Q: The target is the ribosomal silencing factor RsfS from an unclassified Lentisphaerota bacterium, possibly just one domain of it. What site does the binder cover?

Target sequence: MDSEAFARRCVEVCEDRKAGDVILFDVRNISVLADFYILCTANSEPHLRAVQDHLHQELAKTGVRPRGREGVAASRWVIVDYGDVLIHVMDPERRDYYRLEELWGQDCILYRSPQDTSSAPVAFGREAARQGSGGGLPRGRKPRAVPEQD

Starting minibinder, 82 residues: NELLEKIIKAFEAGDPEKIISLLEELLDEIENVEDKEEVKEILFELLNEVIEILKKKGSSSHGKWLKVAVILEIIIIRLEKQ

The two are predicted to dock like this:
């Protein structure tokens, strides 16, 4: 499974446990740590634990195990490291503190989940741009375990 | 910069929890950072060192060093956008 397909699967798994405001970023041009970041919100310690447990269980069915994890649910910020994909599960306070979606910017967003205040699909302007320009993406770093500086 | 010197010393001690705390202090003062280009250069060097640490097998602190790397990257990008 290529890294983007795997990242989109991770998004689905996060949404299965009702993680809030799930965003998939393509960070290949701005990060040395991963190809894709996933950012999502868990509103409580049990919710945060449920999201990370569900990721572990569901992705293990496809033979994929994380390389590591930082944080426990009580820490309000857990990072799950699948090599090419880093998943940030944060409570609302930690998410507002770091403001990662402002950092990486709208141009990197491949997908954003509908939010609770909207019953209709939330359209990001990026989906039209992605449809209109199918570029050849660099593929030389797909199986990257840890970012390596060239 | 007194905070940056503390960060470097925490790196020399190999203490990722202390580094995380100090990096969050730096992030809190990001608007007031002087000599932004010098600070960015130092943080890039530190990020490269963390990446080498993350490549090592059997690291008992892999997760904490990963968080160090993420926060370093956050600060570097914020300095570039100023």
């Amino acid at each position: 499974m290529d890294s983007e397909a795997f990242a989109r699967r991770c998004v689905e798994v996060c949404e299965d446990r009702k993680a809030g405001d799930v965003i998939l970023f393509d960070v290949r041009n701005i990060s040395v740590l991963a190809d894709f970041y996933i950012l999502c919100t868990a509103n409580s310690e049990p919710h945060l634990r449920a999201v990370q447990d569900h990721l572990h269980q569901e992705l293990a069915k496809t033979g994929v195990r994380p390389r590591g994890r930082e944080g426990v649910a009580a820490s309000r910020w857990v990072i799950v490291d699948y090599g090419d994909v880093l998943i940030h599960v944060m409570d609302p306070e930690r998410r507002d503190y770091y403001r990662l979606e402002e950092l990486w910017g709208q141009d990197c967003i491949l997908y954003r989940s509908p939010q609770d205040t909207s019953s209709a699909p939330v359209a990001f302007g990026r989906e039209a741009a992605r449809q209109g320009s199918g570029g050849g993406l660099p593929r030389g770093r797909k199986p990257r375990a840890v970012p390596e500086q060239d | 910069n007194e905070l940056l010197e503390k960060i470097i010393k925490a790196f020399e001690a190999g203490d990722p929890e202390k580094i995380i705390s100090l990096l969050e202090e730096l992030l809190d003062e990001i608007e007031n950072v002087e000599d932004k280009e010098e600070v960015k250069e130092i943080l890039f060097e530190l990020l490269n060192e963390v990446i080498e640490i993350l490549k090592k097998k059997g690291s008992s602190s892999h997760g904490k060093w990963l968080k160090v790397a993420v926060i370093l990257e956050i600060i570097i990008i914020r300095l570039e956008k100023q």

A: The target's site includes a sheet bearing Tyr37, Trp77, Ile79, Asp81 and His88, loops around Val32 and Gly68, and a helical stretch from Arg94 to Trp104. The binder lays its fourth helix across it, supported by the second and third. All structures here are computed, and each verdict on binding is a prediction from a modeled interface score, not a measurement.

Q: Call the best design so far the reference, and build each mutant on it. What do Val70Arg and Glu73Phe do together in the binder's fourth helix?

A: The mutant scores far below the reference. Val70 sits against the target's Trp77, Ile79 and His88, while Glu73 hydrogen-bonds to its Ser31, Tyr37 and Val32 backbone. Arginine finds a bond to target Tyr37, but phenylalanine can make none of glutamate's, and the binder shifts. Losing that network plausibly hurts, though either mutation could be responsible.

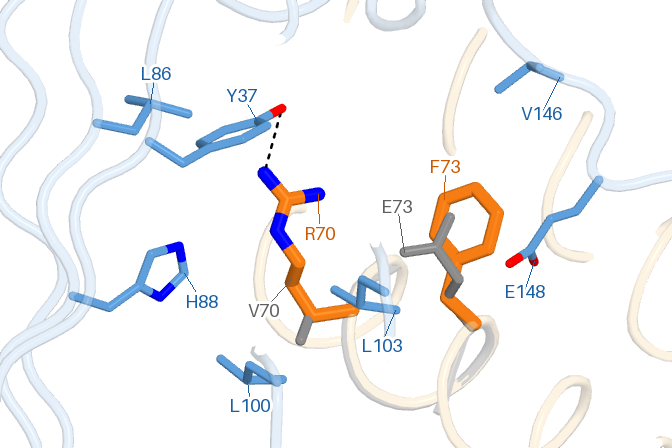
Val70Arg and Glu73Phe near target Tyr37, His88 and Leu103, with the old binder laid onto the new pose, old side chains gray, new ones orange and target residues blue. These views use one predicted model apiece and draw its polar contacts as dashes; the discussion ignores those that don't recur across predictions.

Q: What about Ile51Gln, in the third helix?

A: Predicted binding is about the same, so isoleucine stays. It touches the target's Val32 and Leu33; glutamine keeps the Leu33 contact and hydrogen-bonds to the Val32 backbone. Elsewhere, binder Lys67 loses its salt bridge to target Glu70. The gains and losses may simply cancel.

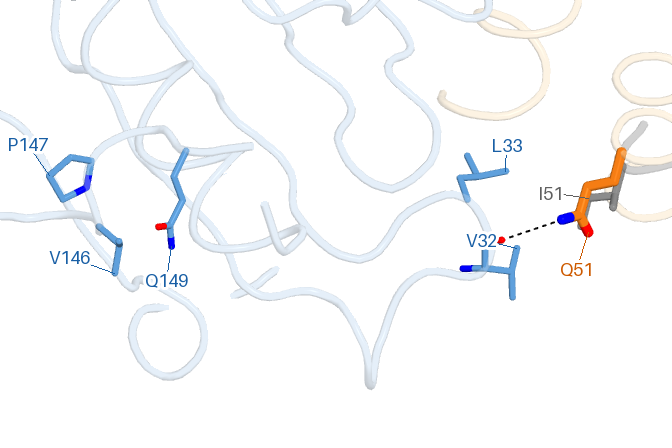
Ile51Gln beside target Val32 and Leu33.

Q: And His62Tyr, near the start of the fourth helix?

A: This mutant is a better predicted binder and becomes the reference. Histidine lies against target Gly68 and hydrogen-bonds to Asp81. Tyrosine does both and also rests against the target's Arg67 and Asp81. Its larger ring probably covers more surface while still offering a donor to the carboxylate.

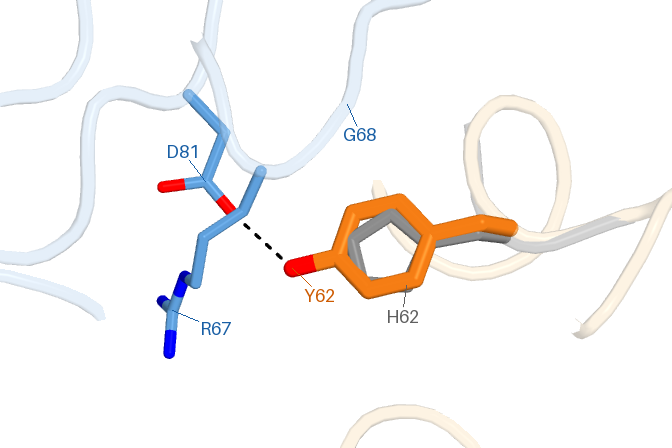
His62Tyr with target Arg67, Gly68 and Asp81.

Q: How does Glu24His, in the second helix, fare with Lys64Tyr in the fourth?

A: The pair scores level with the reference and is not kept. Histidine retains glutamate's contacts with target Tyr98 but loses the salt bridge to Arg94. Tyrosine gives up lysine's bridge to target Glu70 and finds no lasting partner. New contacts elsewhere, including a backbone bond between binder Gly63 and target Arg69, may compensate.

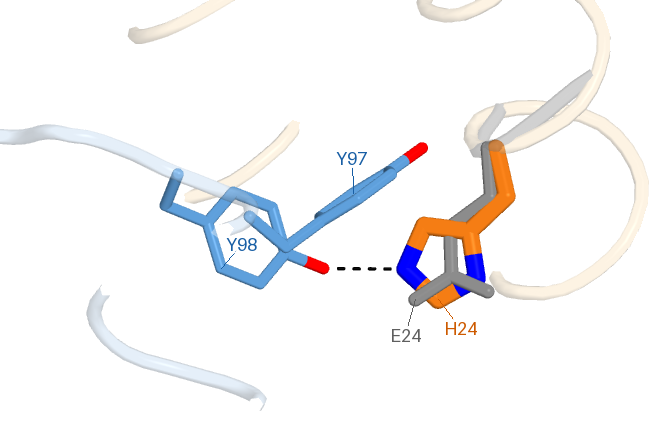
Glu24His near target Tyr97 and Tyr98, with the old binder laid onto the new pose.

Q: What happens with Leu66Val, in the fourth helix?

A: Predicted binding is weaker, so leucine remains. It rests on the target's Ile79 and Asp81, which valine only grazes. Both side chains are hydrophobic, but valine is a carbon shorter and seems to lack the reach to meet the sheet.

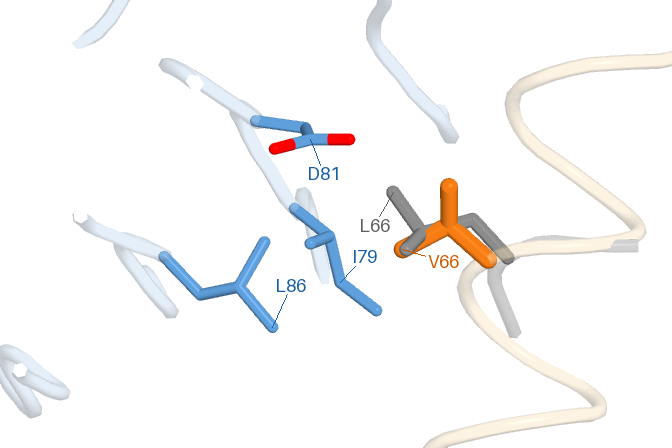
Leu66Val with target Ile79, Asp81 and Leu86.

Q: And Gly63Gln, a turn earlier?

A: It is superior by the score and is carried forward. Glycine hardly meets the target, whereas glutamine lies against target Ile79 and hydrogen-bonds to its backbone. Its own backbone bonds to target Glu70, which binder Lys64 releases. An amide reaching a strand's backbone is a likely source of the gain, and replacing glycine may also steady the helix.

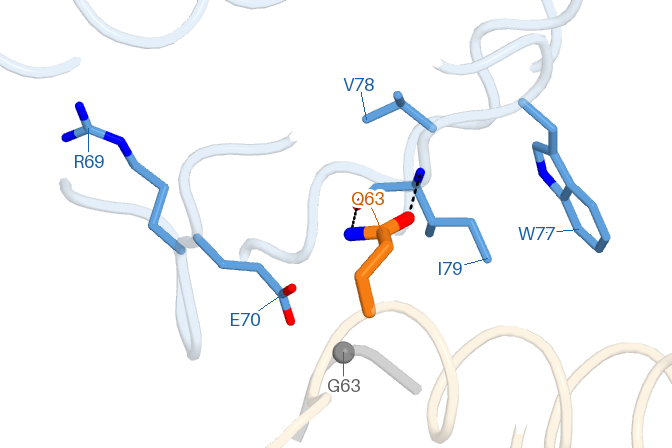
Gly63Gln with target Glu70, Val78 and Ile79.

Q: What does Ile74Asp do, further along that helix?

A: The score is essentially unchanged, and the reference stands. Isoleucine nestles among the target's Tyr98, Leu100 and Leu103; aspartate touches only Leu103, and the binder moves. A charge in that hydrophobic patch would normally be costly, so the contacts do not explain this tolerance.

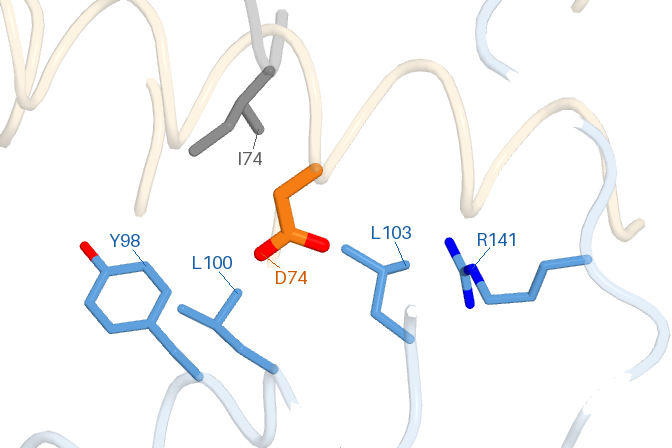
Ile74Asp with target Tyr98, Leu100 and Leu103.

Q: How about Leu27Gly, in the second helix?

A: The mutant is a comparable predicted binder and is set aside. Leucine leans on the target's Tyr97 and Tyr98, while glycine makes no consistent contact. That packing appears dispensable, perhaps because binder Glu24 and Asp28 also hold those rings.

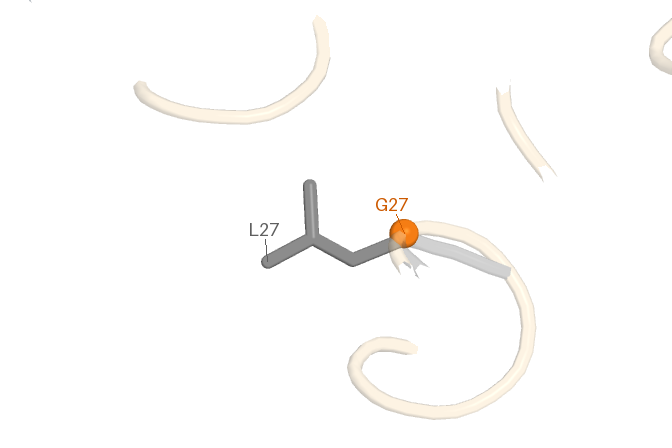
Leu27Gly, with the old binder laid onto the new pose and no target residue close enough to draw.

Q: And Ile77Val, late in the fourth helix?

A: It scores about the same, so isoleucine is retained. Both side chains touch target Leu103, which suggests that isoleucine's extra carbon adds little here.

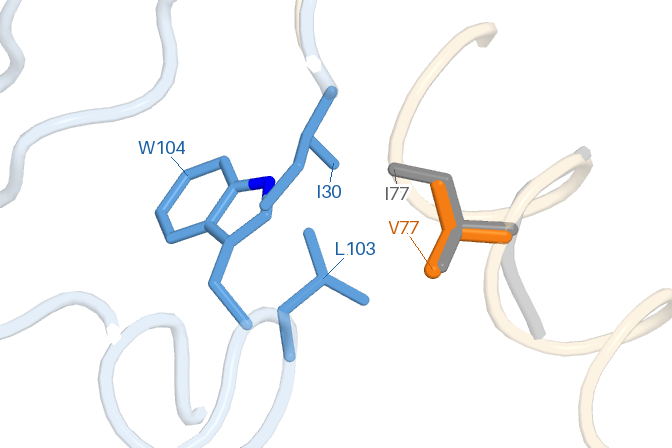
Ile77Val near target Ile30, Leu103 and Trp104.

Q: What comes of pairing Val70Phe with Ile74Trp?

A: This mutant is a poorer predicted binder and is dropped. Phenylalanine gains the target's Tyr37 and Leu100 but loses Ile79, while tryptophan keeps isoleucine's partners. Binder Leu47 leaves target Val32, and binder Arg78 loses its bond to the target's Tyr98 backbone. The bulky rings may keep the binder from seating well, but their effects cannot be separated.

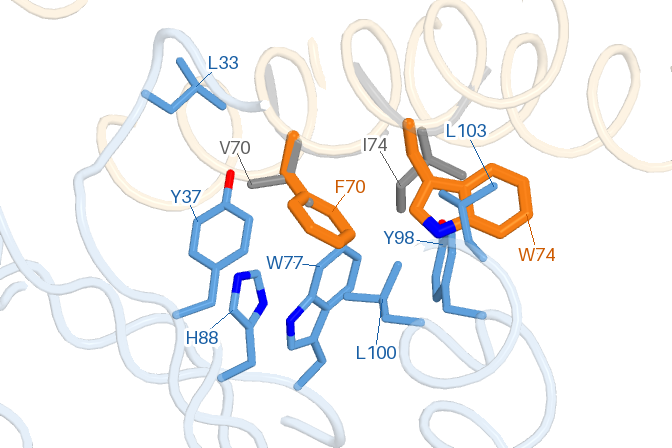
Val70Phe and Ile74Trp among target Tyr37, Trp77, His88, Tyr98 and Leu100.

Q: And Leu27Trp with Val70Gln?

A: Predicted binding is stronger, and both mutations enter the reference. Tryptophan keeps leucine's contacts with target Tyr97 and Tyr98 and extends to Leu103. Glutamine trades valine's contact with target Trp77 for Tyr37, stays against Ile79 and His88, and adds a hydrogen bond to His88. The broader ring, the new polar bond or both could account for the gain.

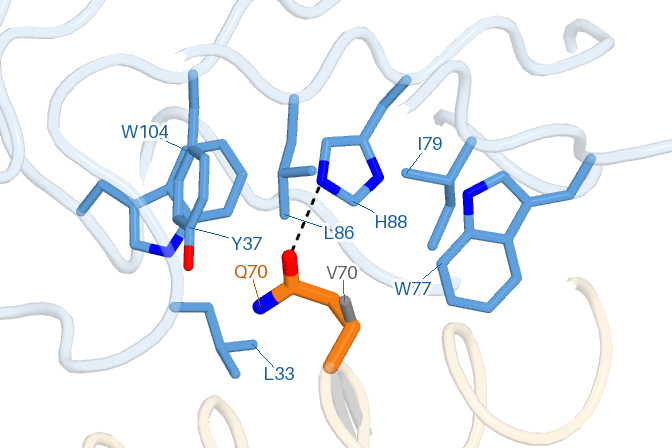
Val70Gln with target Tyr37, Trp77, Ile79 and His88.

Q: How do Glu24Asp and Glu73Arg compare with that reference?

A: The mutant is far inferior by the score. Aspartate preserves the salt bridge to target Arg94 and the hydrogen bonds, though not the packing on Tyr97 and Tyr98. Arginine abandons the target's Ser31, Val32, Leu33 and Tyr37 for Leu103. The binder shifts, loosening its Tyr62 and Leu66 contacts. The likelier cause is replacing a hydrogen-bond acceptor with a long, positive donor at 73, although that mutation is not isolated.

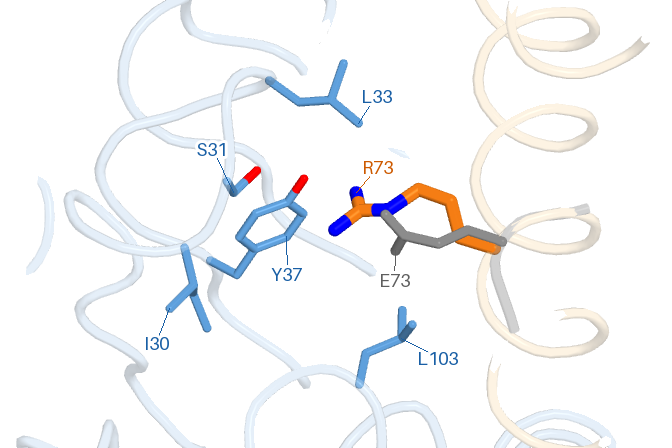
Glu73Arg near target Ser31, Tyr37 and Leu103, with the old binder laid onto the new pose.

Q: What about Leu66Trp with Glu73Val?

A: Predicted binding is far weaker. No reliable pose emerges, so the new contacts are unknown. Valine's side chain cannot supply glutamate's hydrogen bonds, and tryptophan might crowd the target's Ile79 and Asp81, where leucine fits. Either could contribute, and neither is kept.

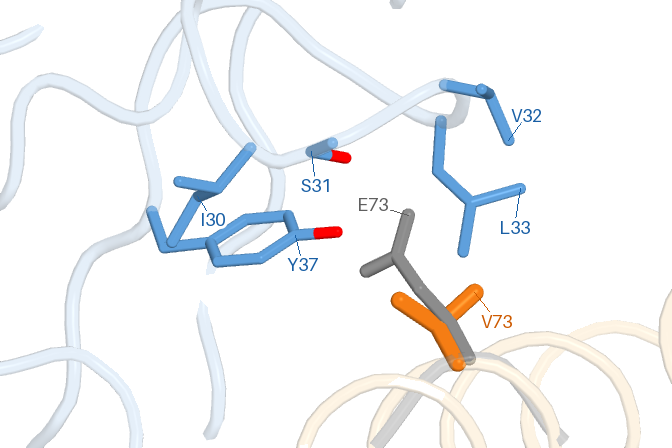
Glu73Val near target Ser31, Val32 and Tyr37, with the mutant laid onto the earlier design's pose.

Q: What does Glu24Trp do alone?

A: It scores below the reference, so glutamate stays. Tryptophan lies against the target's Trp77 and Tyr98, forfeiting the Arg94 salt bridge and the hydrogen bonds. The pose changes, and binder Trp27 and Asp28 lose their packing on the target's tyrosines. Since the earlier histidine mutant lacks that bridge without a penalty, the trouble may instead be bulk or the lost bond to Tyr98.

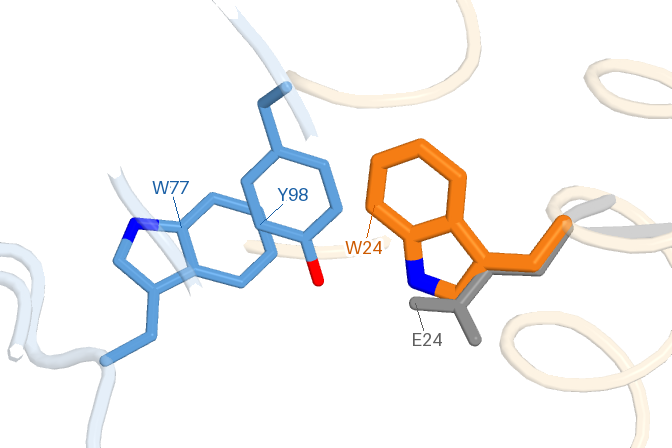
Glu24Trp near target Trp77 and Tyr98, with the old binder laid onto the new pose.

Q: And Ser60Gly, in the loop before the fourth helix?

A: Predicted binding holds steady, and the reference is unchanged. Serine has no regular target partner, and glycine merely brushes target Glu70. Binder Gln63 picks up contacts with that glutamate, without evident benefit.

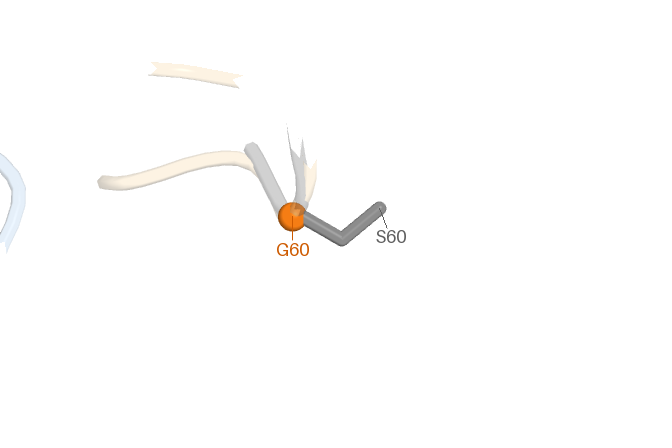
Ser60Gly, with the old binder laid onto the new pose and no target residue near enough to show.

Q: How does Lys67Thr with Ile77Leu fare, both in the fourth helix?

A: The mutant roughly ties with the reference and is not adopted. Threonine still touches target Trp77 but lacks lysine's hydrogen bonds to Ser75 and the Trp77 backbone. Leucine meets target Leu103 just as isoleucine does. The lysine's bonds may be worth little, perhaps because water competes for them.

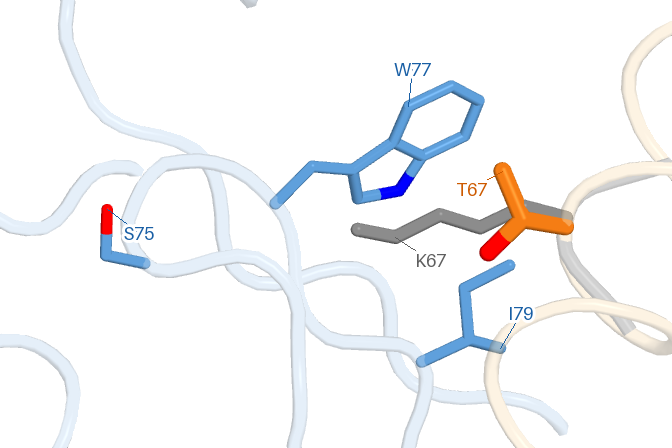
Lys67Thr with target Ser75, Trp77 and Ile79.

Q: And Ile51Trp?

A: It is neither a better nor a poorer predicted binder, so the reference stands. Tryptophan exchanges isoleucine's contact with target Leu33 for Pro143, near the end of the target chain, and binder Gln70 loses touch with target Tyr37. Together with the glutamine result, this suggests that position 51 is permissive.

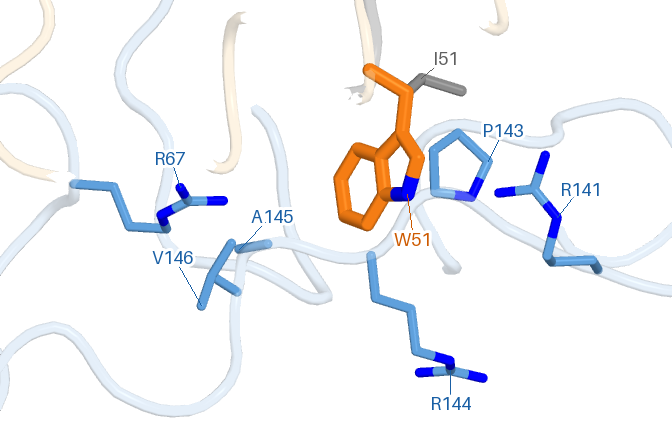
Ile51Trp near target Arg67, Pro143 and Val146, with the old binder laid onto the new pose.

Q: Which design is best overall?

A: The one carrying Leu27Trp, His62Tyr, Gly63Gln and Val70Gln. It scores far above the starting design, and its interface is predicted with confidence.

Final sequence: NELLEKIIKAFEAGDPEKIISLLEELWDEIENVEDKEEVKEILFELLNEVIEILKKKGSSSYQKWLKVAQILEIIIIRLEKQ

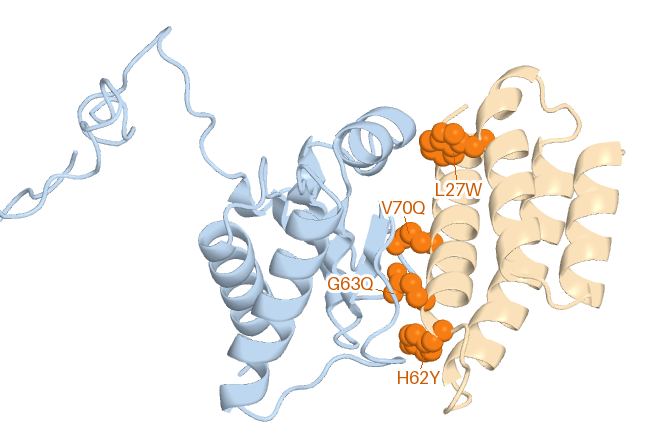
The final complex, with the target pale blue, the binder pale orange and side chains that differ from the start as orange spheres.

Q: What does this target want from a binder?

A: Along the binder's fourth helix, the predictions favor side chains that combine packing with hydrogen bonding: tyrosine at 62 for target Asp81, glutamine at 63 for the target's Ile79 backbone, and glutamate at 73 for its Ser31, Val32 and Tyr37. Every mutant lacking that glutamate scores far lower, although each carries a second mutation. Leucine's reach is favored at 66. Glutamine at 70, bonding to target His88, is favored as a pair with tryptophan at 27, which spans the target's Tyr97, Tyr98 and Leu103. Binder position 24 suits a polar residue that bonds to target Tyr98.

Binder positions 51, 60, 64, 67 and 77 tolerate the replacements tried, and 74 accepts aspartate, all without gain. The predictions argue against replacing Glu73, shortening Leu66, putting tryptophan at 24, or placing large aromatic rings at 70 and 74 together.